# Minibinder mutations against a Bacilli AAA domain-containing protein

The target was an AAA domain-containing protein from Bacilli.

Target sequence: MLQHKISSKVSSMTKRKLLFIIGEHLTGKSKGVQDYLKEHFGDDWKNHYVDVGLYLQNELSEDQINTYKIFPDEFENDSVQVISQLFNNKHEDFLVFDHCDWLFAEQQTEWLKILMREAEVDRTIIVIVPEEYSGLVPAHSYSVINLRGGFN

Starting binder: SNLMKKIRELVAEMYETLPHPPEELKEDMKKALDSGSPDAVIKVLEEQPAEVFIVASGYARRIKALL

Modelled complex:
């Protein structure tokens, strides 16, 4: 059960508390993580969950977004800044990032550095990774839960 | 095809993510999916208005990663 796997991995992380959850489409990974948050944080669980796609969609203005249709490279720089500012605005010591796959697709090493720095201070960070980007997760360097094949 | 099955699953996931998917998106996407062309699906996603563009373009990139 995903929630038990999350609890097990979180309890074993001692320094860099950064966990990647990799799964095939429709494996229920988002629901399983949301259920974990509801169990541990109750009605405040949404404060611990960030839909990165919607977050970027809401934080970027319509004028900025229309610029990205013409100048797509500006999105890469702006998205890193928005994610960096997220940590200035959110103070929760446990955060889940979902739907952040374009950060992997753009090979945005700067956002990964931000997550690693935050996870070394006093936060636990979980990143939900779609299967098509599983090869971009350095599994030897980080804690990983892989939902492929249905085995633990 | 197995590729188009995965693309349909990604589009379904996008609809669950978007709070208010535009009706024109749904109409254009149905035609693109029925055509069996991944490029047609990507084009629909990349042409979306600013209100959903960040989310839609993210799924276009995920579909490209399957090719």
């Amino acid at each position: 059960m995903l929630q038990h796997k999350i609890s097990s991995k979180v309890s074993s992380m001692t320094k860099r508390k950064l966990l990647f959850i990799i799964g095939e489409h429709l494996t229920g990974k988002s629901k399983g993580v949301q259920d974990y948050l509801k169990e541990h944080f109750g009605d405040d669980w949404k404060n611990h969950y960030v839909d990165v796609g919607l977050y970027l969609q809401n934080e970027l203005s319509e004028d900025q977004i229309n610029t990205y249709k013409i100048f797509p490279d500006e999105f890469e720089n702006d998205s890193v800044q928005v994610i960096s500012q997220l940590f200035n605005n959110k103070h929760e010591d446990f955060l889940v990032f979902d739907h952040c796959d374009w950060l992997f697709a753009e090979q945005q090493t700067e956002w990964l550095k931000i997550l690693m720095r935050e996870a070394e201070v006093d936060r636990t960070i979980i990143v939900i990774v779609p299967e098509e980007y599983s090869g971009l997760v350095p599994a030897h360097s980080y804690s990983v839960i892989n939902l492929r094949g249905g085995f633990n | 095809s197995n590729l188009m099955k995965k693309i349909r699953e990604l589009v379904a996931e996008m609809y669950e993510t978007l709070p208010h998917p535009p009706e024109e998106l749904k109409e254009d996407m149905k035609k693109a999916l029925d055509s069996g062309s991944p490029d047609a699906v990507i084009k629909v996603l990349e042409e979306q208005p600013a209100e959903v563009f960040i989310v839609a373009s993210g799924y276009a990139r995920r579909i490209k990663a399957l090719l």

All structures and binding effects here came from computation, not measurement.

## T17E and F53A

According to the prediction, T17E with F53A made the binder far better at holding the target than the starting design. Thr17 had only grazed target Asp51, Leu54 and His99. The longer Glu17 packed against all three and hydrogen-bonded to His99, despite Asp51's like charge. Ala53 lost the phenyl ring's contacts with target Ile65 and Lys69 but kept its backbone hydrogen bond to target Gln57. Neither mutation's share was isolated, and the mutant became the reference, the design on which to build.

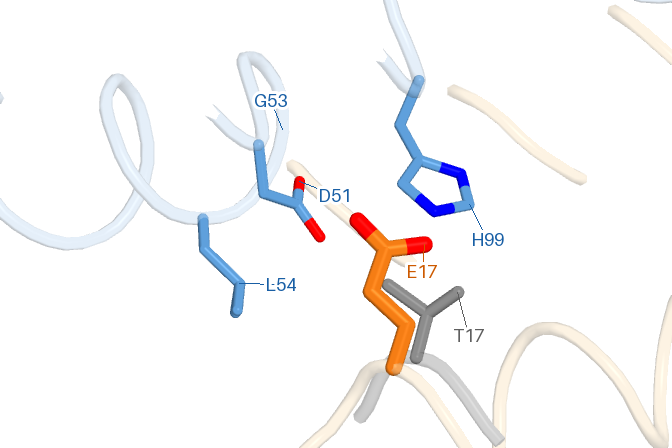
T17E beside target Asp51, Leu54 and His99, with the old side chain gray, the new one orange and target residues blue. The close-ups each come from a single predicted structure, whose polar contacts are dashed; the description keeps to bonds found in a majority of the models.

## V52F and A53R

What V52F with A53R did, basically, was sharply reduce predicted binding. Val52 had scarcely met target Gln57, and Ala53 had bonded to it through the backbone. The mutant could not be placed reliably, so crowding, or repulsion between Arg53 and target Lys69, remained conjecture. Both mutations were dropped.

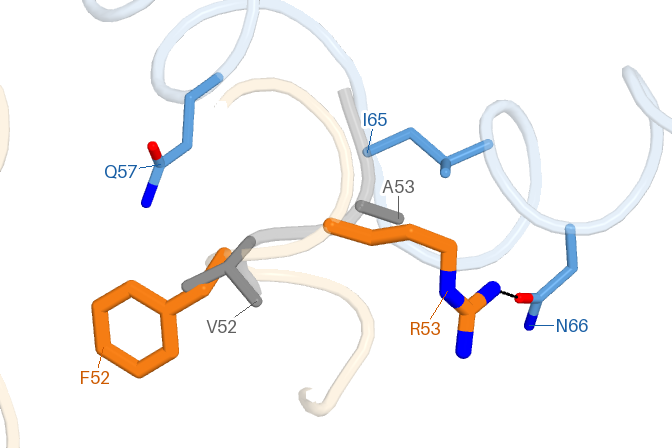
V52F and A53R near target Gln57, Ile65 and Asn66.

## A53F and R62K

The A53F and R62K mutant was predicted to associate more readily than the reference. The restored Phe53 lay against target Ile65, Lys69 and Trp102. Arg62 had formed a salt bridge with target Glu132, whereas the shorter Lys62 paired with target Asp101, hydrogen-bonded to His99 and touched His25. Binder Lys6 and Leu10 also gained contact with target Leu26. Added nonpolar burial, a better placed charge or both may have helped. This mutant, still carrying Glu17, became the reference.

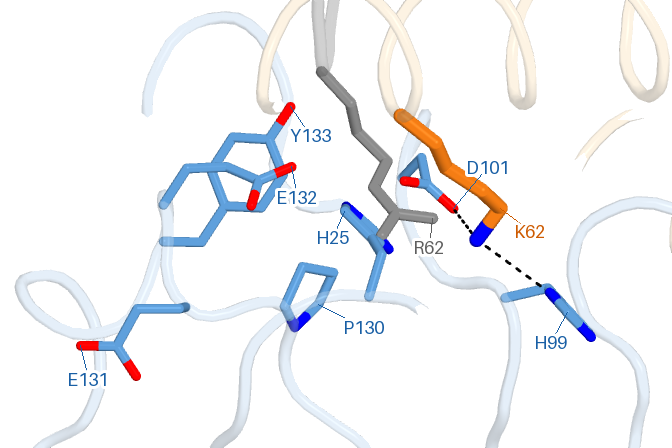
R62K among target His25, His99, Asp101 and Glu132.

## V55K and R61K

The V55K and R61K mutant was expected to lose affinity. Lys55 gained a salt bridge to target Asp51 but gave up valine's packing against target Gln57. Lys61 stayed on target Trp102 and Ala105 while losing Asp101, and binder Ile54 lost its backbone hydrogen bond to Trp102. The new ion pair apparently did not repay these losses, and the reference stood.

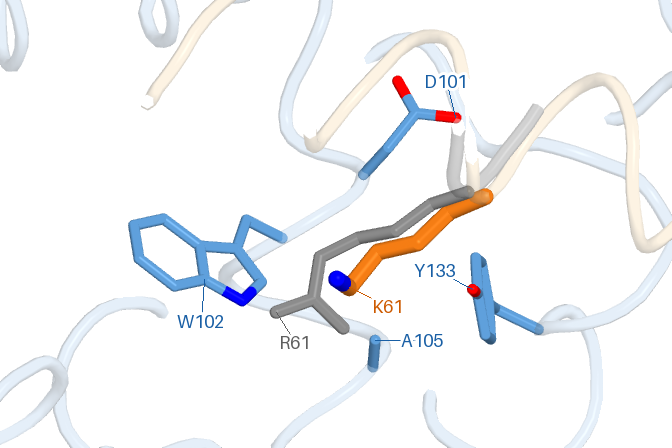
R61K beside target Asp101, Trp102 and Ala105.

## F53M and I54Y

For F53M with I54Y, the computed verdict was a large loss. Phe53 and Ile54 had both rested on target Ile65 and Trp102. Tyrosine may have been too large for the isoleucine's site, and methionine lacked a flat ring, but no dependable structure emerged to check either idea. Neither was kept.

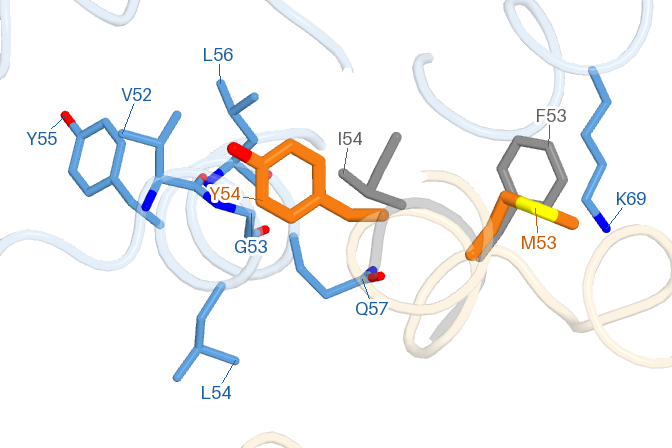
F53M and I54Y laid onto the reference's pose, near target Leu56, Gln57 and Lys69.

## E17L and A50Q

In the prediction, E17L with A50Q left the binder worse at holding the target. Leu17 removed the like charge beside target Asp51 but lost contact with target His99. Gln50 kept alanine's contacts and added target Asn66, while binder Ile54 lost its hydrogen bond to target Trp102. The lost contacts may have outweighed the relief from repulsion. The reference was retained.

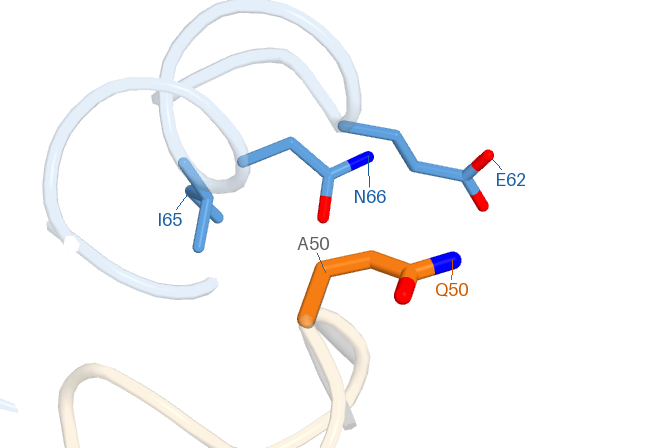
A50Q beside target Glu62, Ile65 and Asn66.

## E9S and I54P

The effect of E9S with I54P was a steep fall in modelled binding, with no trustworthy placement. Glu9 had leaned on target Leu26, and the Ile54 backbone had hydrogen-bonded to target Gln57 and Trp102. Proline has no amide hydrogen and restricts the backbone, so it plausibly disturbed that network. The pair was discarded.

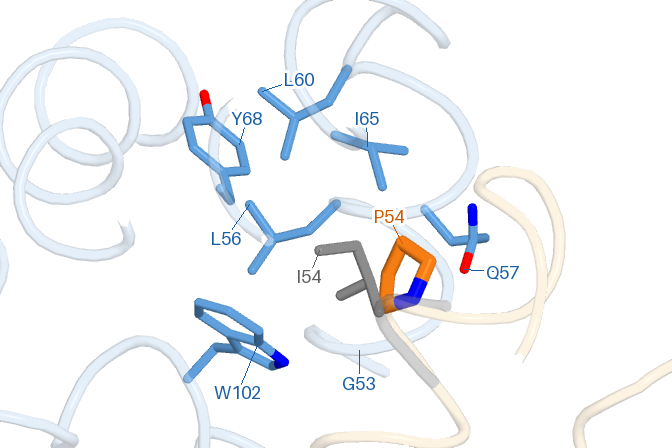
I54P laid onto the reference's pose, among target Gln57, Ile65 and Trp102.

## P19A and R61K

The P19A and R61K mutant was predicted to associate about as readily as the reference. Pro19 had only brushed target Leu54, and Ala19 made no lasting contact. Lys61 here kept arginine's contacts with target Asp101, Trp102 and Ala105. This suggested, without proving it, that V55K had been the costlier partner of R61K earlier. The reference was unchanged.

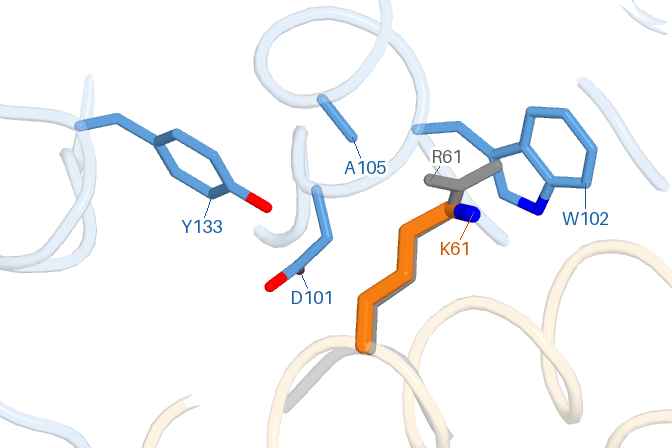
R61K with target Asp101, Trp102, Ala105 and Tyr133.

## A50D and F53Y

The A50D and F53Y mutant was expected to lose a great deal of affinity. Asp50 added a hydrogen bond to target Asn66 and a salt bridge to Lys69, but sat near the target's negative Glu62. Tyr53 kept phenylalanine's partners, while binder Gln48 lost its backbone bond to target Lys69. Repulsion, or the cost of stripping water from the new polar groups, may have outweighed the added bonds. Both were dropped.

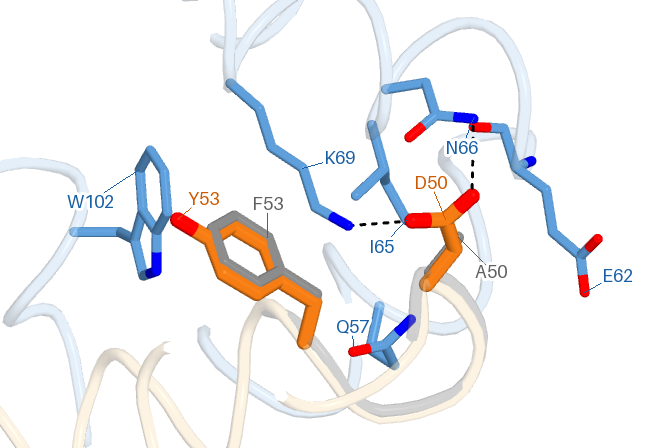
A50D and F53Y among target Glu62, Asn66, Lys69 and Trp102.

## A50I and E51L

A50I with E51L drew a predicted verdict of heavy loss. Ala50 and Glu51 had both offered backbone hydrogen bonds to target Gln57, with the alanine tucked against target Glu62 and Ile65. A branched isoleucine might have displaced this loop, though the mutant's position was too uncertain to tell. The reference stood.

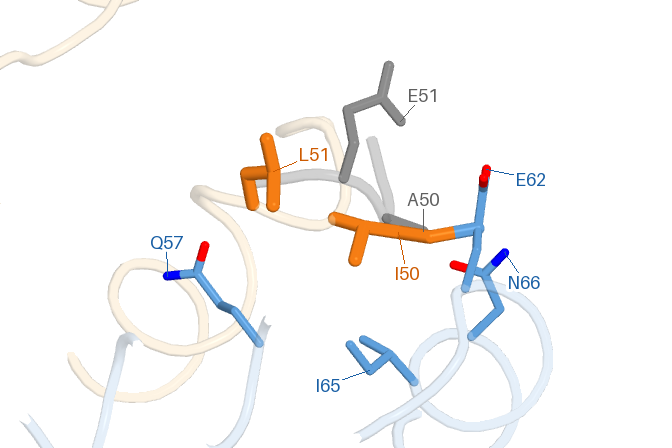
A50I and E51L near target Gln57, Glu62 and Ile65.

## F53I and K62P

According to the prediction, F53I with K62P made the binder far worse at holding the target, and no reliable complex resulted. Isoleucine removed the ring that had met target Ile65, Lys69 and Trp102. Proline could not replace lysine's salt bridge to target Asp101 and probably distorted the binder's helix. Neither was carried forward.

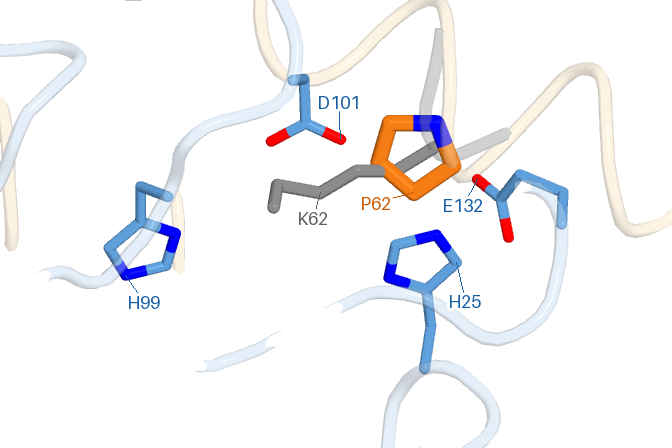
K62P laid onto the reference's pose, near target His25, His99 and Asp101.

## I54W and R61L

What I54W with R61L did was greatly reduce predicted binding. Ile54 had fitted among target Gln57, Ile65 and Trp102, perhaps too tight a space for tryptophan, and Leu61 removed a positive charge near target Asp101. Without a credible bound structure, both explanations stayed tentative. The mutant was set aside.

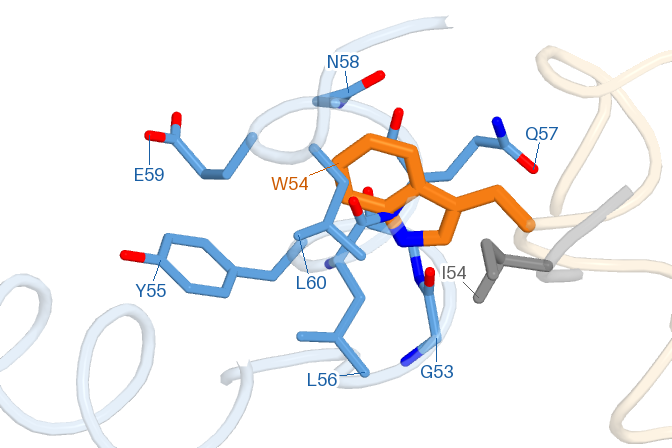
I54W laid onto the reference's pose, beside target Leu56, Gln57 and Leu60.

## A50M and S57N

The A50M and S57N mutant was modelled as associating far less readily than the reference. Ala50 had sat against target Glu62 and Ile65, and binder Ser57 had hydrogen-bonded to target Trp102. Enlarging these small residues may have prevented close approach, but the new contacts could not be established. Both were dropped.

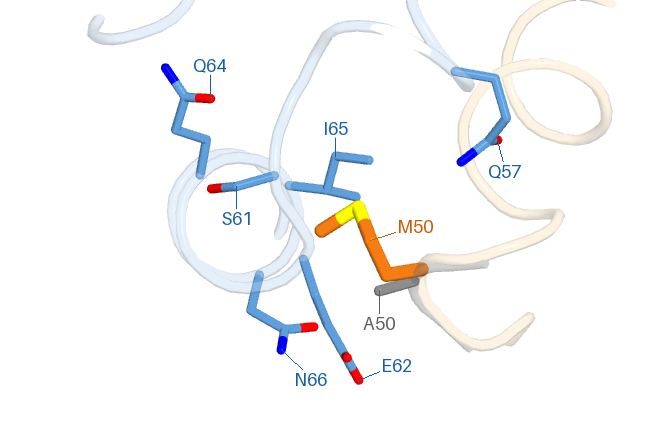
A50M laid onto the reference's pose, beside target Glu62, Ile65 and Asn66.

## E17H and I54Q

The E17H and I54Q mutant was expected to lose much of the reference's affinity, and its placement was unresolved. Glu17 had contacted target Asp51 and His99. Ile54 had covered nonpolar surface on target Ile65 and Trp102, which probably suited a polar amide poorly. The reference was retained.

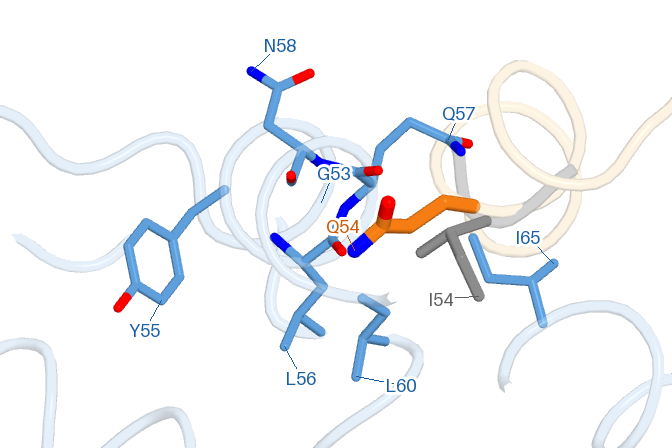
I54Q laid onto the reference's pose, near target Gln57, Leu60 and Ile65.

## E17F and F53I

On E17F with F53I, the computed verdict was a large loss. Phe17 only skimmed target Asp51, Leu54 and His99. Ile53 kept the backbone bond to target Gln57 but lost the ring's packing against target Ile65, Lys69 and Trp102, and binder Gln48 lost its bond to Lys69. Thinner contact at both sites offered a likely explanation. Neither mutation was kept.

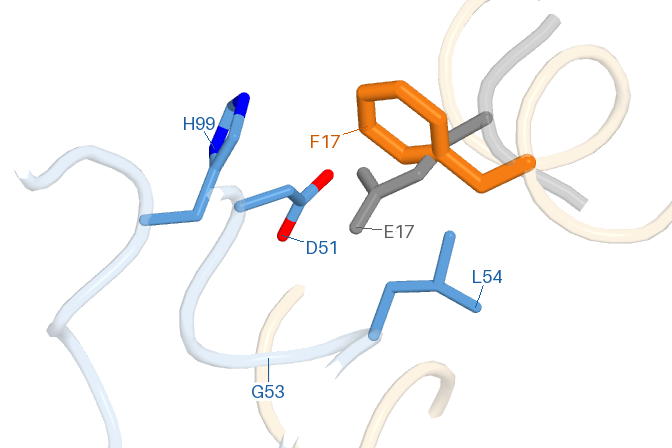
E17F beside target Asp51, Leu54 and His99.

## E13S and F53Q

E13S with F53Q was predicted to leave the binder far worse at holding the target. Glu13 had hardly reached target Leu26, whereas Phe53 had lain against target Ile65, Lys69 and Trp102. Trading the ring for an amide therefore seemed the likelier cause, although no convincing complex was obtained. The reference stood.

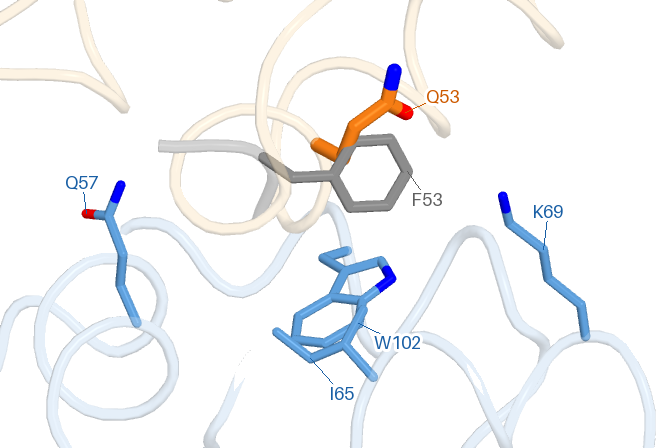
F53Q among target Gln57, Ile65, Lys69 and Trp102.

## E9K and F53I

In essence, E9K with F53I cut modelled binding severely, leaving the binder's position uncertain. Lys9 reversed the charge of a residue that had rested on target Leu26, and Ile53 again removed the ring beside target Ile65 and Lys69. This echoed the earlier F53I mutants, though each carried another mutation too. The pair was discarded.

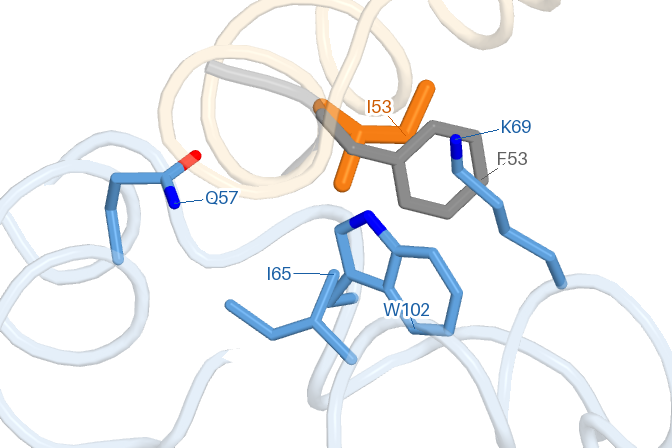
F53I laid onto the reference's pose, among target Ile65, Lys69 and Trp102.

## E17N and K62R

The E17N and K62R mutant was predicted to associate far less readily than the reference. Asn17 hydrogen-bonded to target His99 but no longer touched Asp51. Arg62 formed salt bridges with target Asp101 and Glu132, yet lost lysine's contacts with target His25 and His99. Binder Lys6 and Leu10 left target Leu26, and binder Phe53 left target Trp102. Although binder Ile54 gained packing, the binder seemed to have shifted to a less favorable seat. Neither mutation was adopted.

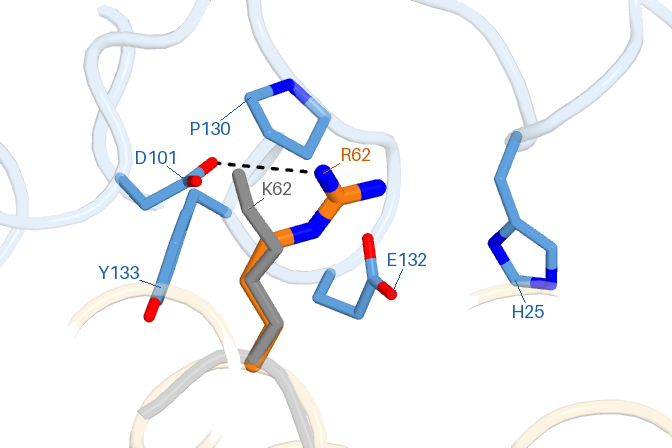
K62R near target His25, Asp101 and Glu132, with the reference binder laid onto the mutant's pose.

## Final design

The best design was the A53F and R62K mutant, predicted to bind far better than the starting binder. Because Phe53 had been restored, it differed from the start only by T17E and R62K.

Final binder: SNLMKKIRELVAEMYEELPHPPEELKEDMKKALDSGSPDAVIKVLEEQPAEVFIVASGYARKIKALL

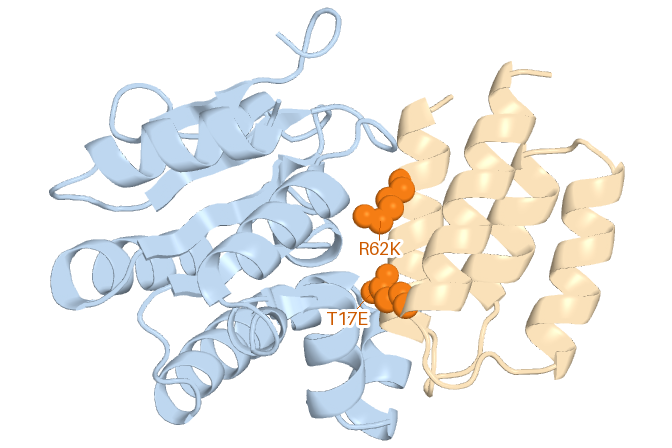
The final complex, with the target pale blue, the binder pale orange and side chains that differ from the start as orange spheres.

## What the predictions favored

The modelled interface centered on target Gln57, which hydrogen-bonded to the backbone of binder residues 50, 51, 53, 54 and 55, and on the nonpolar surface of target Ile65 and Trp102. Here the predictions favored a binder with a small Ala50, aliphatic Ile54 and Val55, and a small hydrogen-bonding Ser57. Phenylalanine suited position 53, but the ring was not indispensable, since alanine also appeared in an improved mutant.

Around this core, the predictions favored binder Glu17 against target His99, and Lys62 reaching target His25, His99 and Asp101. Binder Lys6, Glu9 and Leu10 covered target Leu26, and position 61 appeared to accept arginine or lysine.

Because mutations came in pairs, these preferences remained inferences. The predictions disfavored mutants with larger or acidic residues at binder position 50, with Arg, Met, Tyr, Ile or Gln at 53, with aromatic or polar residues at 54, or with proline at 54 or 62. Extra salt bridges at 50, 55 or 62 brought no predicted gain where existing packing or backbone hydrogen bonds were lost.